Target, the bacterial ribonuclease VapC: MISAVDSSVILDVLSDDPDHATASERLLRETASKGQLVICECVLAEIYPALGDAAVCEQLLADWQIDFVASSRQSATVAGAHFARHLARGGRQGRVVADFLIAAHAQTHADRLLARDRGYLRDYFDDLVVVDPSRS

Starting binder, a 119-residue nanobody (VHH): EVQLVESGGGLVQPGRSLTLSCAASGFIFILFSSGWYRQAPGKQRELVAAIFFGKIKYADSVKGRFTISRDNAKNSIYLQMNSLRPEDTALYYCARMRFEMGIIKEGVWGQGTQVTVSS

Predicted complex (target, then binder):
Amino acid sequence: MISAVDSSVILDVLSDDPDHATASERLLRETASKGQLVICECVLAEIYPALGDAAVCEQLLADWQIDFVASSRQSATVAGAHFARHLARGGRQGRVVADFLIAAHAQTHADRLLARDRGYLRDYFDDLVVVDPSRS
Amino acid sequence: EVQLVESGGGLVQPGRSLTLSCAASGFIFILFSSGWYRQAPGKQRELVAAIFFGKIKYADSVKGRFTISRDNAKNSIYLQMNSLRPEDTALYYCARMRFEMGIIKEGVWGQGTQVTVSS
Repeated sequence: MISAVDSSVILDVLSDDPDHATASERLLRETASKGQLVICECVLAEIYPALGDAAVCEQLLADWQIDFVASSRQSATVAGAHFARHLARGGRQGRVVADFLIAAHAQTHADRLLARDRGYLRDYFDDLVVVDPSRS
Repeated sequence: EVQLVESGGGLVQPGRSLTLSCAASGFIFILFSSGWYRQAPGKQRELVAAIFFGKIKYADSVKGRFTISRDNAKNSIYLQMNSLRPEDTALYYCARMRFEMGIIKEGVWGQGTQVTVSS
């Protein structure tokens, strides 16, 4: 079982988020005991500011048993197609491109995505299995 | 529920050693930053030692005398305090810590364990 991890799940634990840290920690720990955790370059870049140091970031990945798996041409193209549909609907919301890249990476290179369930996942990635920490 | 339980404090003579322990429940230490703080009477709480992702940080006043460690199998952290001095007298707190923009900060505290160093 290969599980891709969204930045929000990792950041919940790093920031000790009062609402989400416990559930996100449990999901990460239990998933790592049963299979492989992976992140793409977008997630790595998004968590780096919380850590502030490359060596700390490398050790976190090792300690949390997270492998880096880069996005591919295929996953980037999937993300681009959904982003084009988003733009055609008049959308220009925040970090939407990164969200599409992360979800497309999970769809292409993993079996599921560990993330809080959000509308874009339901709207564009309905074939992707999403495991929400609050529901696991 | 998240809990941190410190133990191992007591009265010791100057120059002696003491080991503090902190057991965690409701979470796993390896996924968090953690450490020890202390508060002497009439003083502000200060960081003593922290352990986080391959790094260890000590207060200058304890470097070379205190050692922080973690036992993942027991889900515990420890503070080995050697060459104790009267100024080490304080209430010692175990803490689960957090990252904010590359800086570790305190998050969740235990109840504390008293260390008294006197003749």

The site on VapC was mostly helical. It combined nonpolar residues, including V13, L14, A50, L51, V56, L60 and W64, with charged ones such as D16, E25, R29 and D63. The nanobody met it through CDR1 (I28, I30, L31, F32), CDR2 (F53, K55) and CDR3 (R96, R98, F99, G102). Residues were numbered sequentially along each chain, not by an antibody scheme.

All structures and outcomes came from computational prediction, and none was measured in an experiment. Each candidate carried one binder mutation and was compared with the working design, the best sequence up to that point.

The first candidate, F53R, replaced a CDR2 phenylalanine that lay against target L14, V56, Q59, L60, D63 and W64. The mutation was predicted to be severely damaging. The binder could not be placed reliably, so the arginine's contacts were unknown. Burying a charge among largely nonpolar side chains was probably costly, even with target D63 nearby.

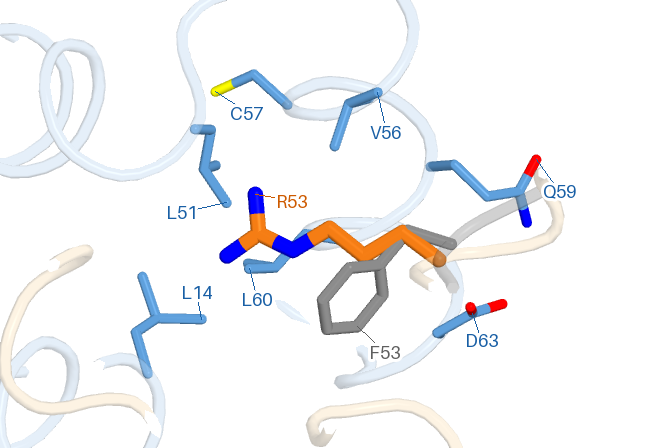
F53R laid onto the earlier design's pose, with the old side chain gray, the new one orange and target residues, including L14, V56, L60 and D63, blue. Here and below, any dashes link polar atoms that lie close in one sampled model; some don't hold up in repeat predictions, and the text doesn't count them.

In CDR1, F32M exchanged a ring resting on target V13 and E25 for a flexible thioether chain. A weaker binder was expected, and its position on the target was uncertain. Since methionine is also nonpolar, hydrophobicity alone seemed insufficient here.

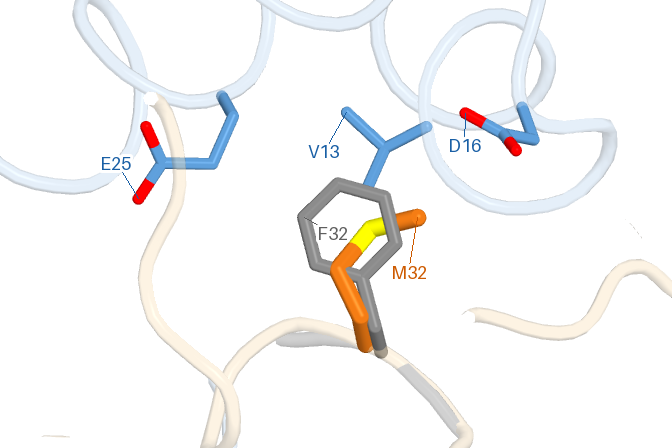
F32M beside target V13, D16 and E25.

F53P put proline in place of the ring that touched target L14 and the helix from V56 to W64. It was predicted to be highly damaging, and no dependable pose emerged. Proline has little of phenylalanine's reach, and its constrained backbone may also have distorted CDR2.

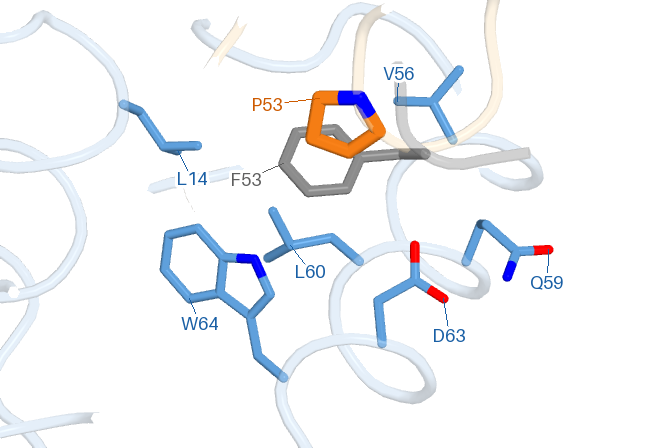
F53P with target L14, V56, Q59, L60, D63 and W64.

R96K altered the CDR3 arginine that formed a salt bridge with target D16. This candidate was expected to bind more weakly. Lysine kept the salt bridge, so the contacts did not explain the loss, although arginine's broad guanidinium group may have paired better with the carboxylate.

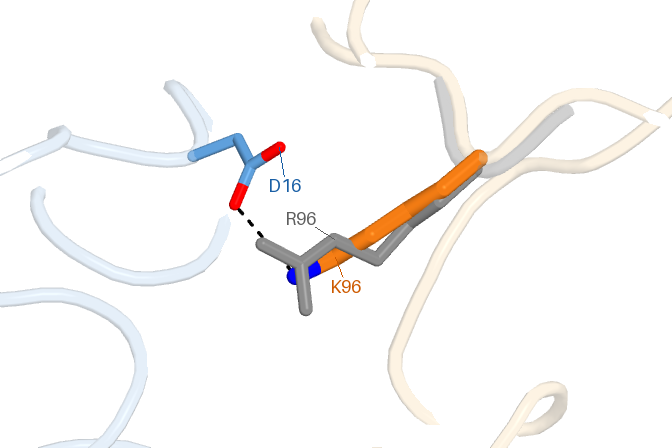
R96K next to target D16.

With F53I, a branched aliphatic side chain replaced the ring on the target patch around L14, L60 and W64. The prediction was for a much weaker binder, with no trustworthy placement. Isoleucine preserved the nonpolar character, which suggested that the ring's size or flatness mattered too.

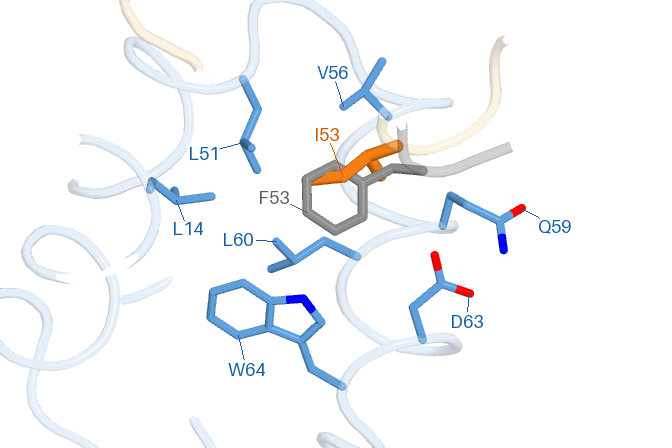
F53I among target residues including L14, L51, L60 and W64.

F32S substituted a small polar residue for the phenylalanine on target V13 and E25. The change was predicted to be damaging. Serine lost those contacts and only grazed target W64, while binder F27 came to rest against target E25. That new contact apparently did not make up for the missing ring.

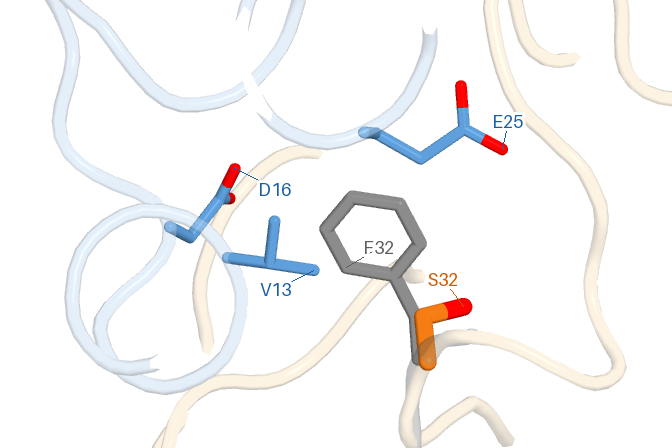
F32S with target V13, D16 and E25.

F53L introduced leucine where phenylalanine had covered target L14, V56, L60 and their neighbours. A far weaker binder was expected, and the complex could not be modelled with confidence. Like isoleucine, leucine probably offered too little surface for this patch. The starting sequence remained the working design.

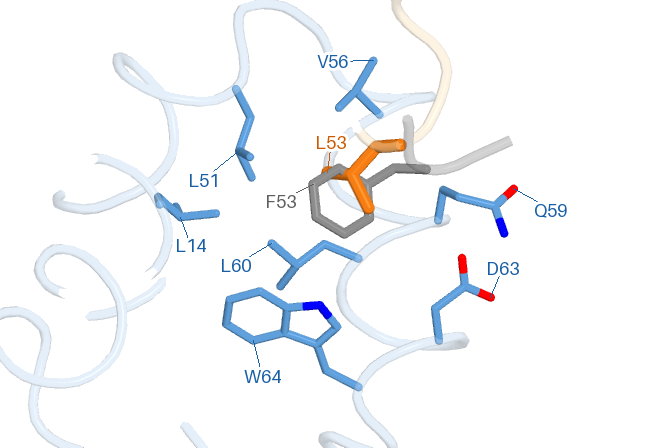
F53L near target L14, L51, V56, L60 and W64.

S34M enlarged a CDR1 serine that had no consistent contact with the target. The mutation was predicted to be advantageous, and it entered the working design. Methionine made no consistent target contact either, leaving the gain unexplained by the interface. It may have filled space within the nanobody and steadied the binding loops.

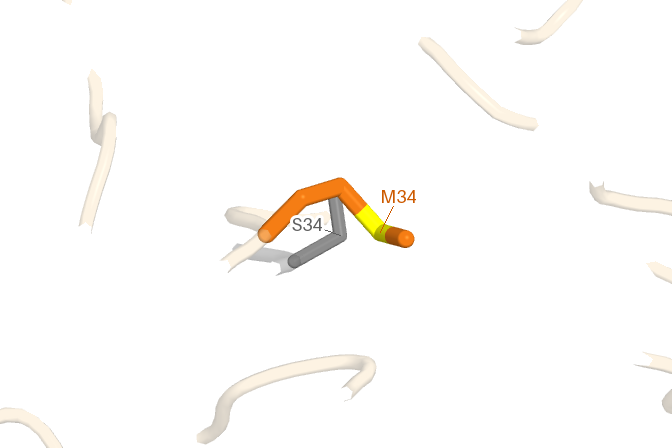
S34M, with no target residue close enough to be drawn.

On this background, F32Y added a hydroxyl to the ring lying against target V13 and E25. The candidate was expected to be a stronger binder, and the working design became S34M+F32Y. Tyrosine retained both contacts and formed a hydrogen bond to target E25. The likely benefit was a donor for this acidic residue, obtained without giving up aromatic packing.

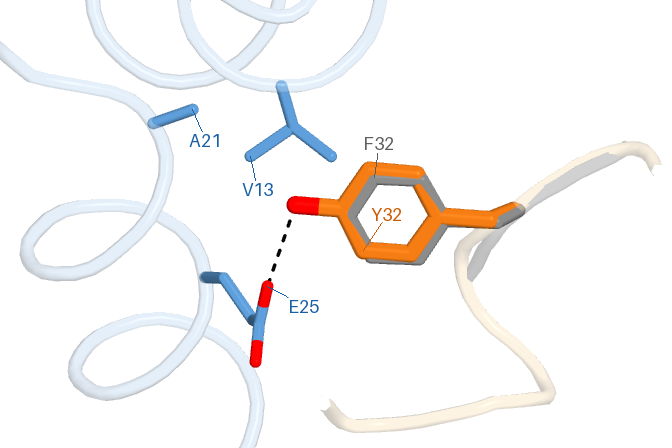
F32Y beside target V13, A21 and E25.

Y32S kept a hydroxyl but removed the ring of the tyrosine that touched target V13 and hydrogen-bonded to E25. It was predicted to be strongly damaging. Serine had no persistent target contact, presumably because it was too short to fill the space or carry its hydroxyl to the glutamate.

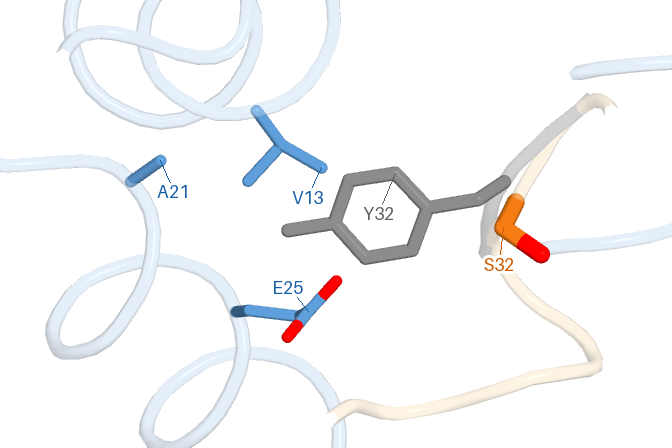
Y32S with target V13, A21 and E25.

F27I changed a CDR1 phenylalanine that only brushed target E25. The resulting binder was expected to be weaker. Isoleucine made the same marginal contact, so the interface gave no clear reason. One possibility was that the ring supported the shape of CDR1.

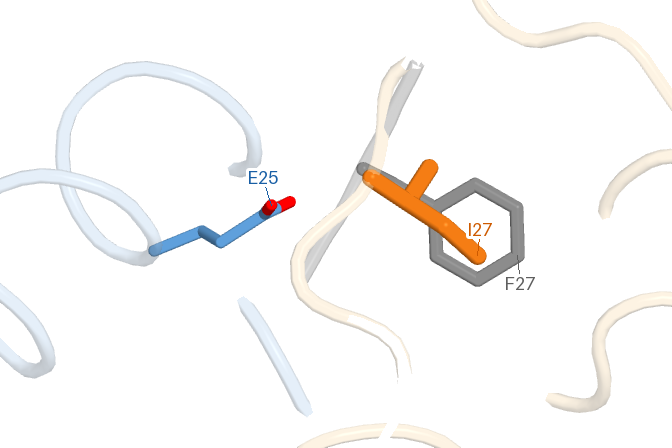
F27I next to target E25.

F27Y gave the same ring, at the fringe of target E25, a hydroxyl group. This was predicted to be tolerated, with no clear gain, and the working design kept F27. Tyrosine also just skimmed the glutamate. Together with F27I, the result suggested that an aromatic ring was useful here and that the hydroxyl added little.

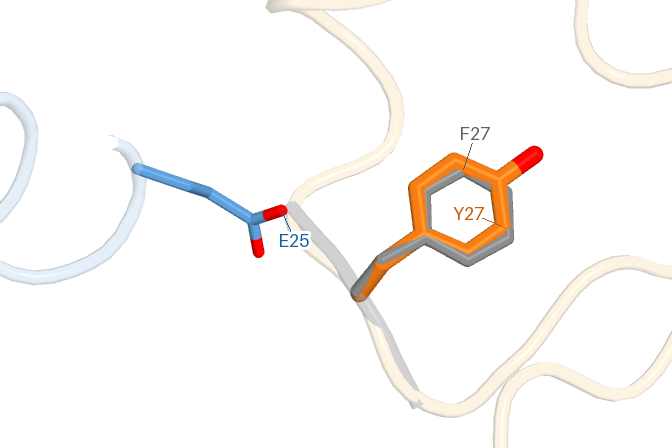
F27Y next to target E25.

L31Q placed a polar amide where leucine had packed against target E25 and W64 and made a backbone hydrogen bond to W64. The mutation was predicted to be very damaging, and the binding pose became uncertain. Glutamine could in principle have kept the backbone bond, so lost nonpolar packing against the tryptophan was the likelier cause.

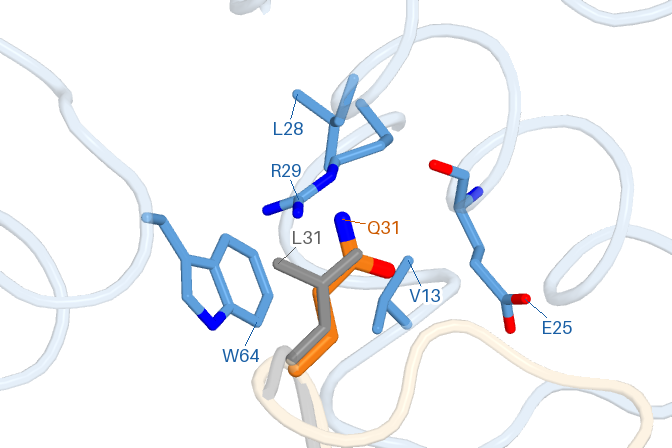
L31Q laid onto the earlier design's pose, with target V13, E25, L28, R29 and W64.

In Y32T, threonine replaced the tyrosine engaged with target V13 and E25. A much weaker binder was expected. Threonine scarcely reached target E25, and contacts also disappeared between binder L31 and target E25 and between binder F53 and target L51. Losing the ring thus appeared to loosen the fit beyond position 32.

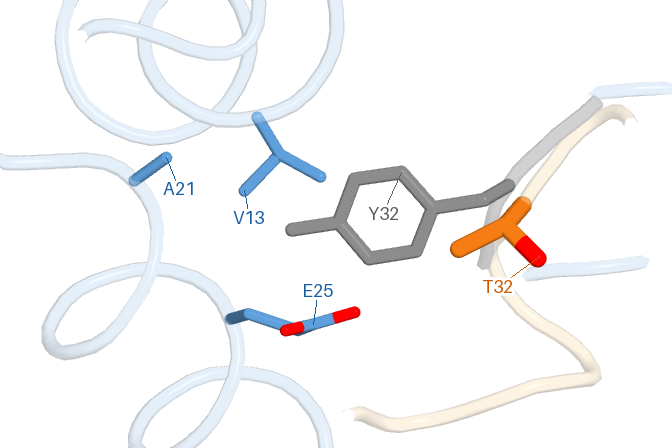
Y32T beside target V13, A21 and E25.

F53L was then made on the S34M+F32Y background, where the phenylalanine contacted target L14, L51, V56, Q59, L60 and W64. It was again predicted to be severely damaging. Leucine held on to target V56, Q59 and L60 but lost L14, L51 and W64, and the backbone hydrogen bond from binder L31 to target W64 also vanished. The ring probably bridged separate target segments that leucine could not span.

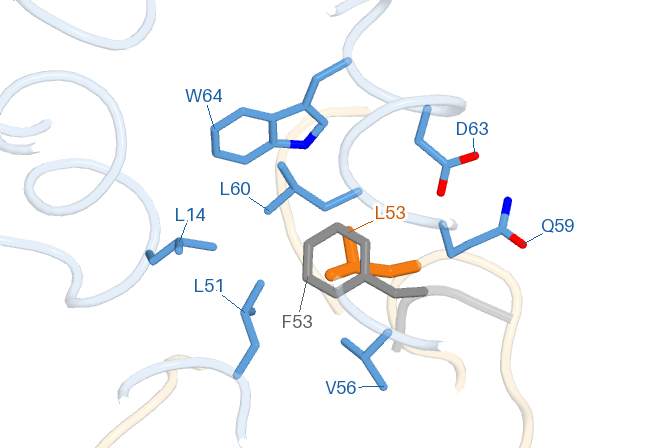
F53L among target L14, L51, V56, Q59, L60, D63 and W64.

E100D shortened a CDR3 glutamate that made only glancing contact with target A50. Predicted binding was essentially unchanged, and the mutation was not carried forward. Aspartate had no stable target contact, consistent with a peripheral position where the length of the acidic side chain mattered little.

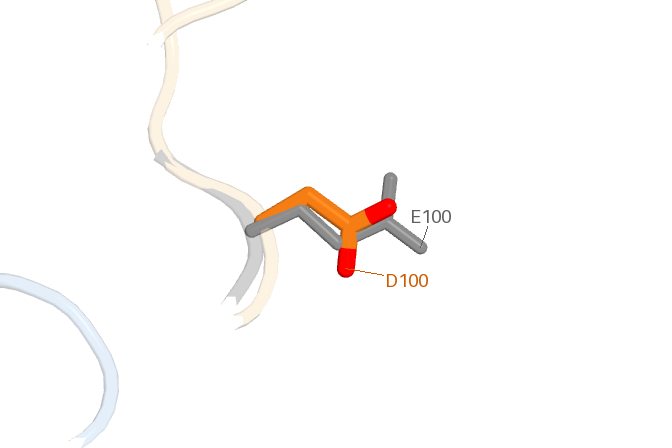
E100D, with no target residue near enough to be shown.

Y32V put a small nonpolar side chain in place of the tyrosine that lay on target V13 and bonded to E25. This candidate was expected to be a far weaker binder. Valine touched target E25 only lightly. Elsewhere, binder R96 gained packing against target D16 and a salt bridge to target E25, and binder F99 gained packing against target L14. These additions evidently could not replace the ring and its hydrogen bond.

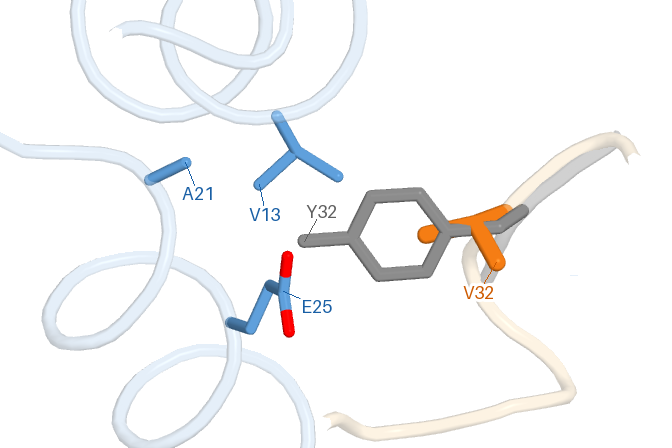
Y32V with target V13, A21 and E25.

R96Y exchanged the arginine paired with target D16 for a neutral aromatic residue. The mutation was predicted to be highly damaging and yielded no reliable pose. The loss was larger than that seen earlier with lysine, suggesting that positive charge was the main requirement beside this aspartate, although the ring may also have fitted poorly.

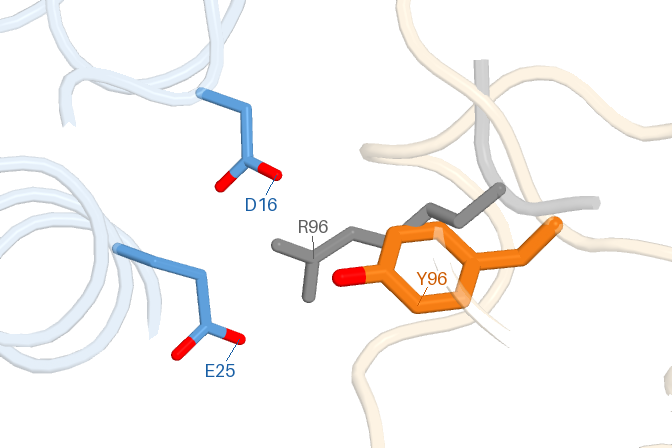
R96Y near target D16 and E25.

The best design overall was S34M+F32Y. Its interface was modelled with confidence, and it was expected to be a much stronger binder than the starting nanobody.

Final sequence: EVQLVESGGGLVQPGRSLTLSCAASGFIFILYSMGWYRQAPGKQRELVAAIFFGKIKYADSVKGRFTISRDNAKNSIYLQMNSLRPEDTALYYCARMRFEMGIIKEGVWGQGTQVTVSS

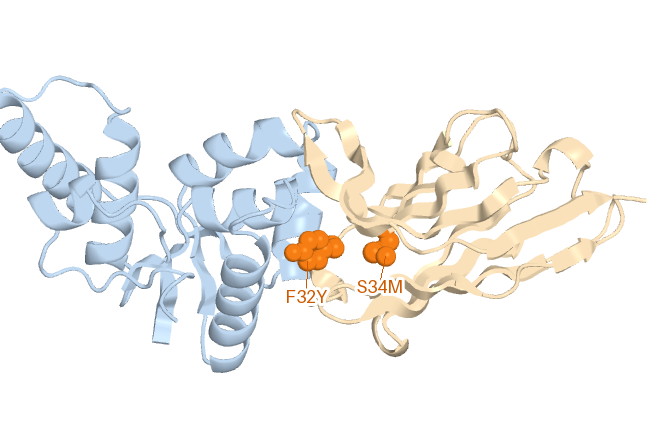
The whole final complex, with the target pale blue, the binder pale orange and the side chains changed by S34M+F32Y as orange spheres.

Taken together, the predictions favored aromatic packing supported by polar partners for the target's acidic residues. Binder position 53 called for phenylalanine, which spanned target L14, L51 and the helix from V56 to W64. Position 32 did best with tyrosine, whose ring met target V13 and E25 and which added a hydrogen bond to the latter. Leucine was preferred to glutamine at 31, against target W64, and arginine to lysine or tyrosine at 96, opposite target D16. Away from the main contacts, the predictions favored methionine at 34 and an aromatic ring at 27, while either acidic residue served at 100.

The final model also contained backbone hydrogen bonds from binder I28 to target E25, from F99 to target L14 and from G102 to target P49 and A50, and a salt bridge from binder K55 to target D53. None of these positions was varied. The changes to avoid, according to the predictions, were nonaromatic side chains at binder positions 27, 32 and 53, even hydrophobic ones, a polar amide at 31, and loss of the positive charge at 96.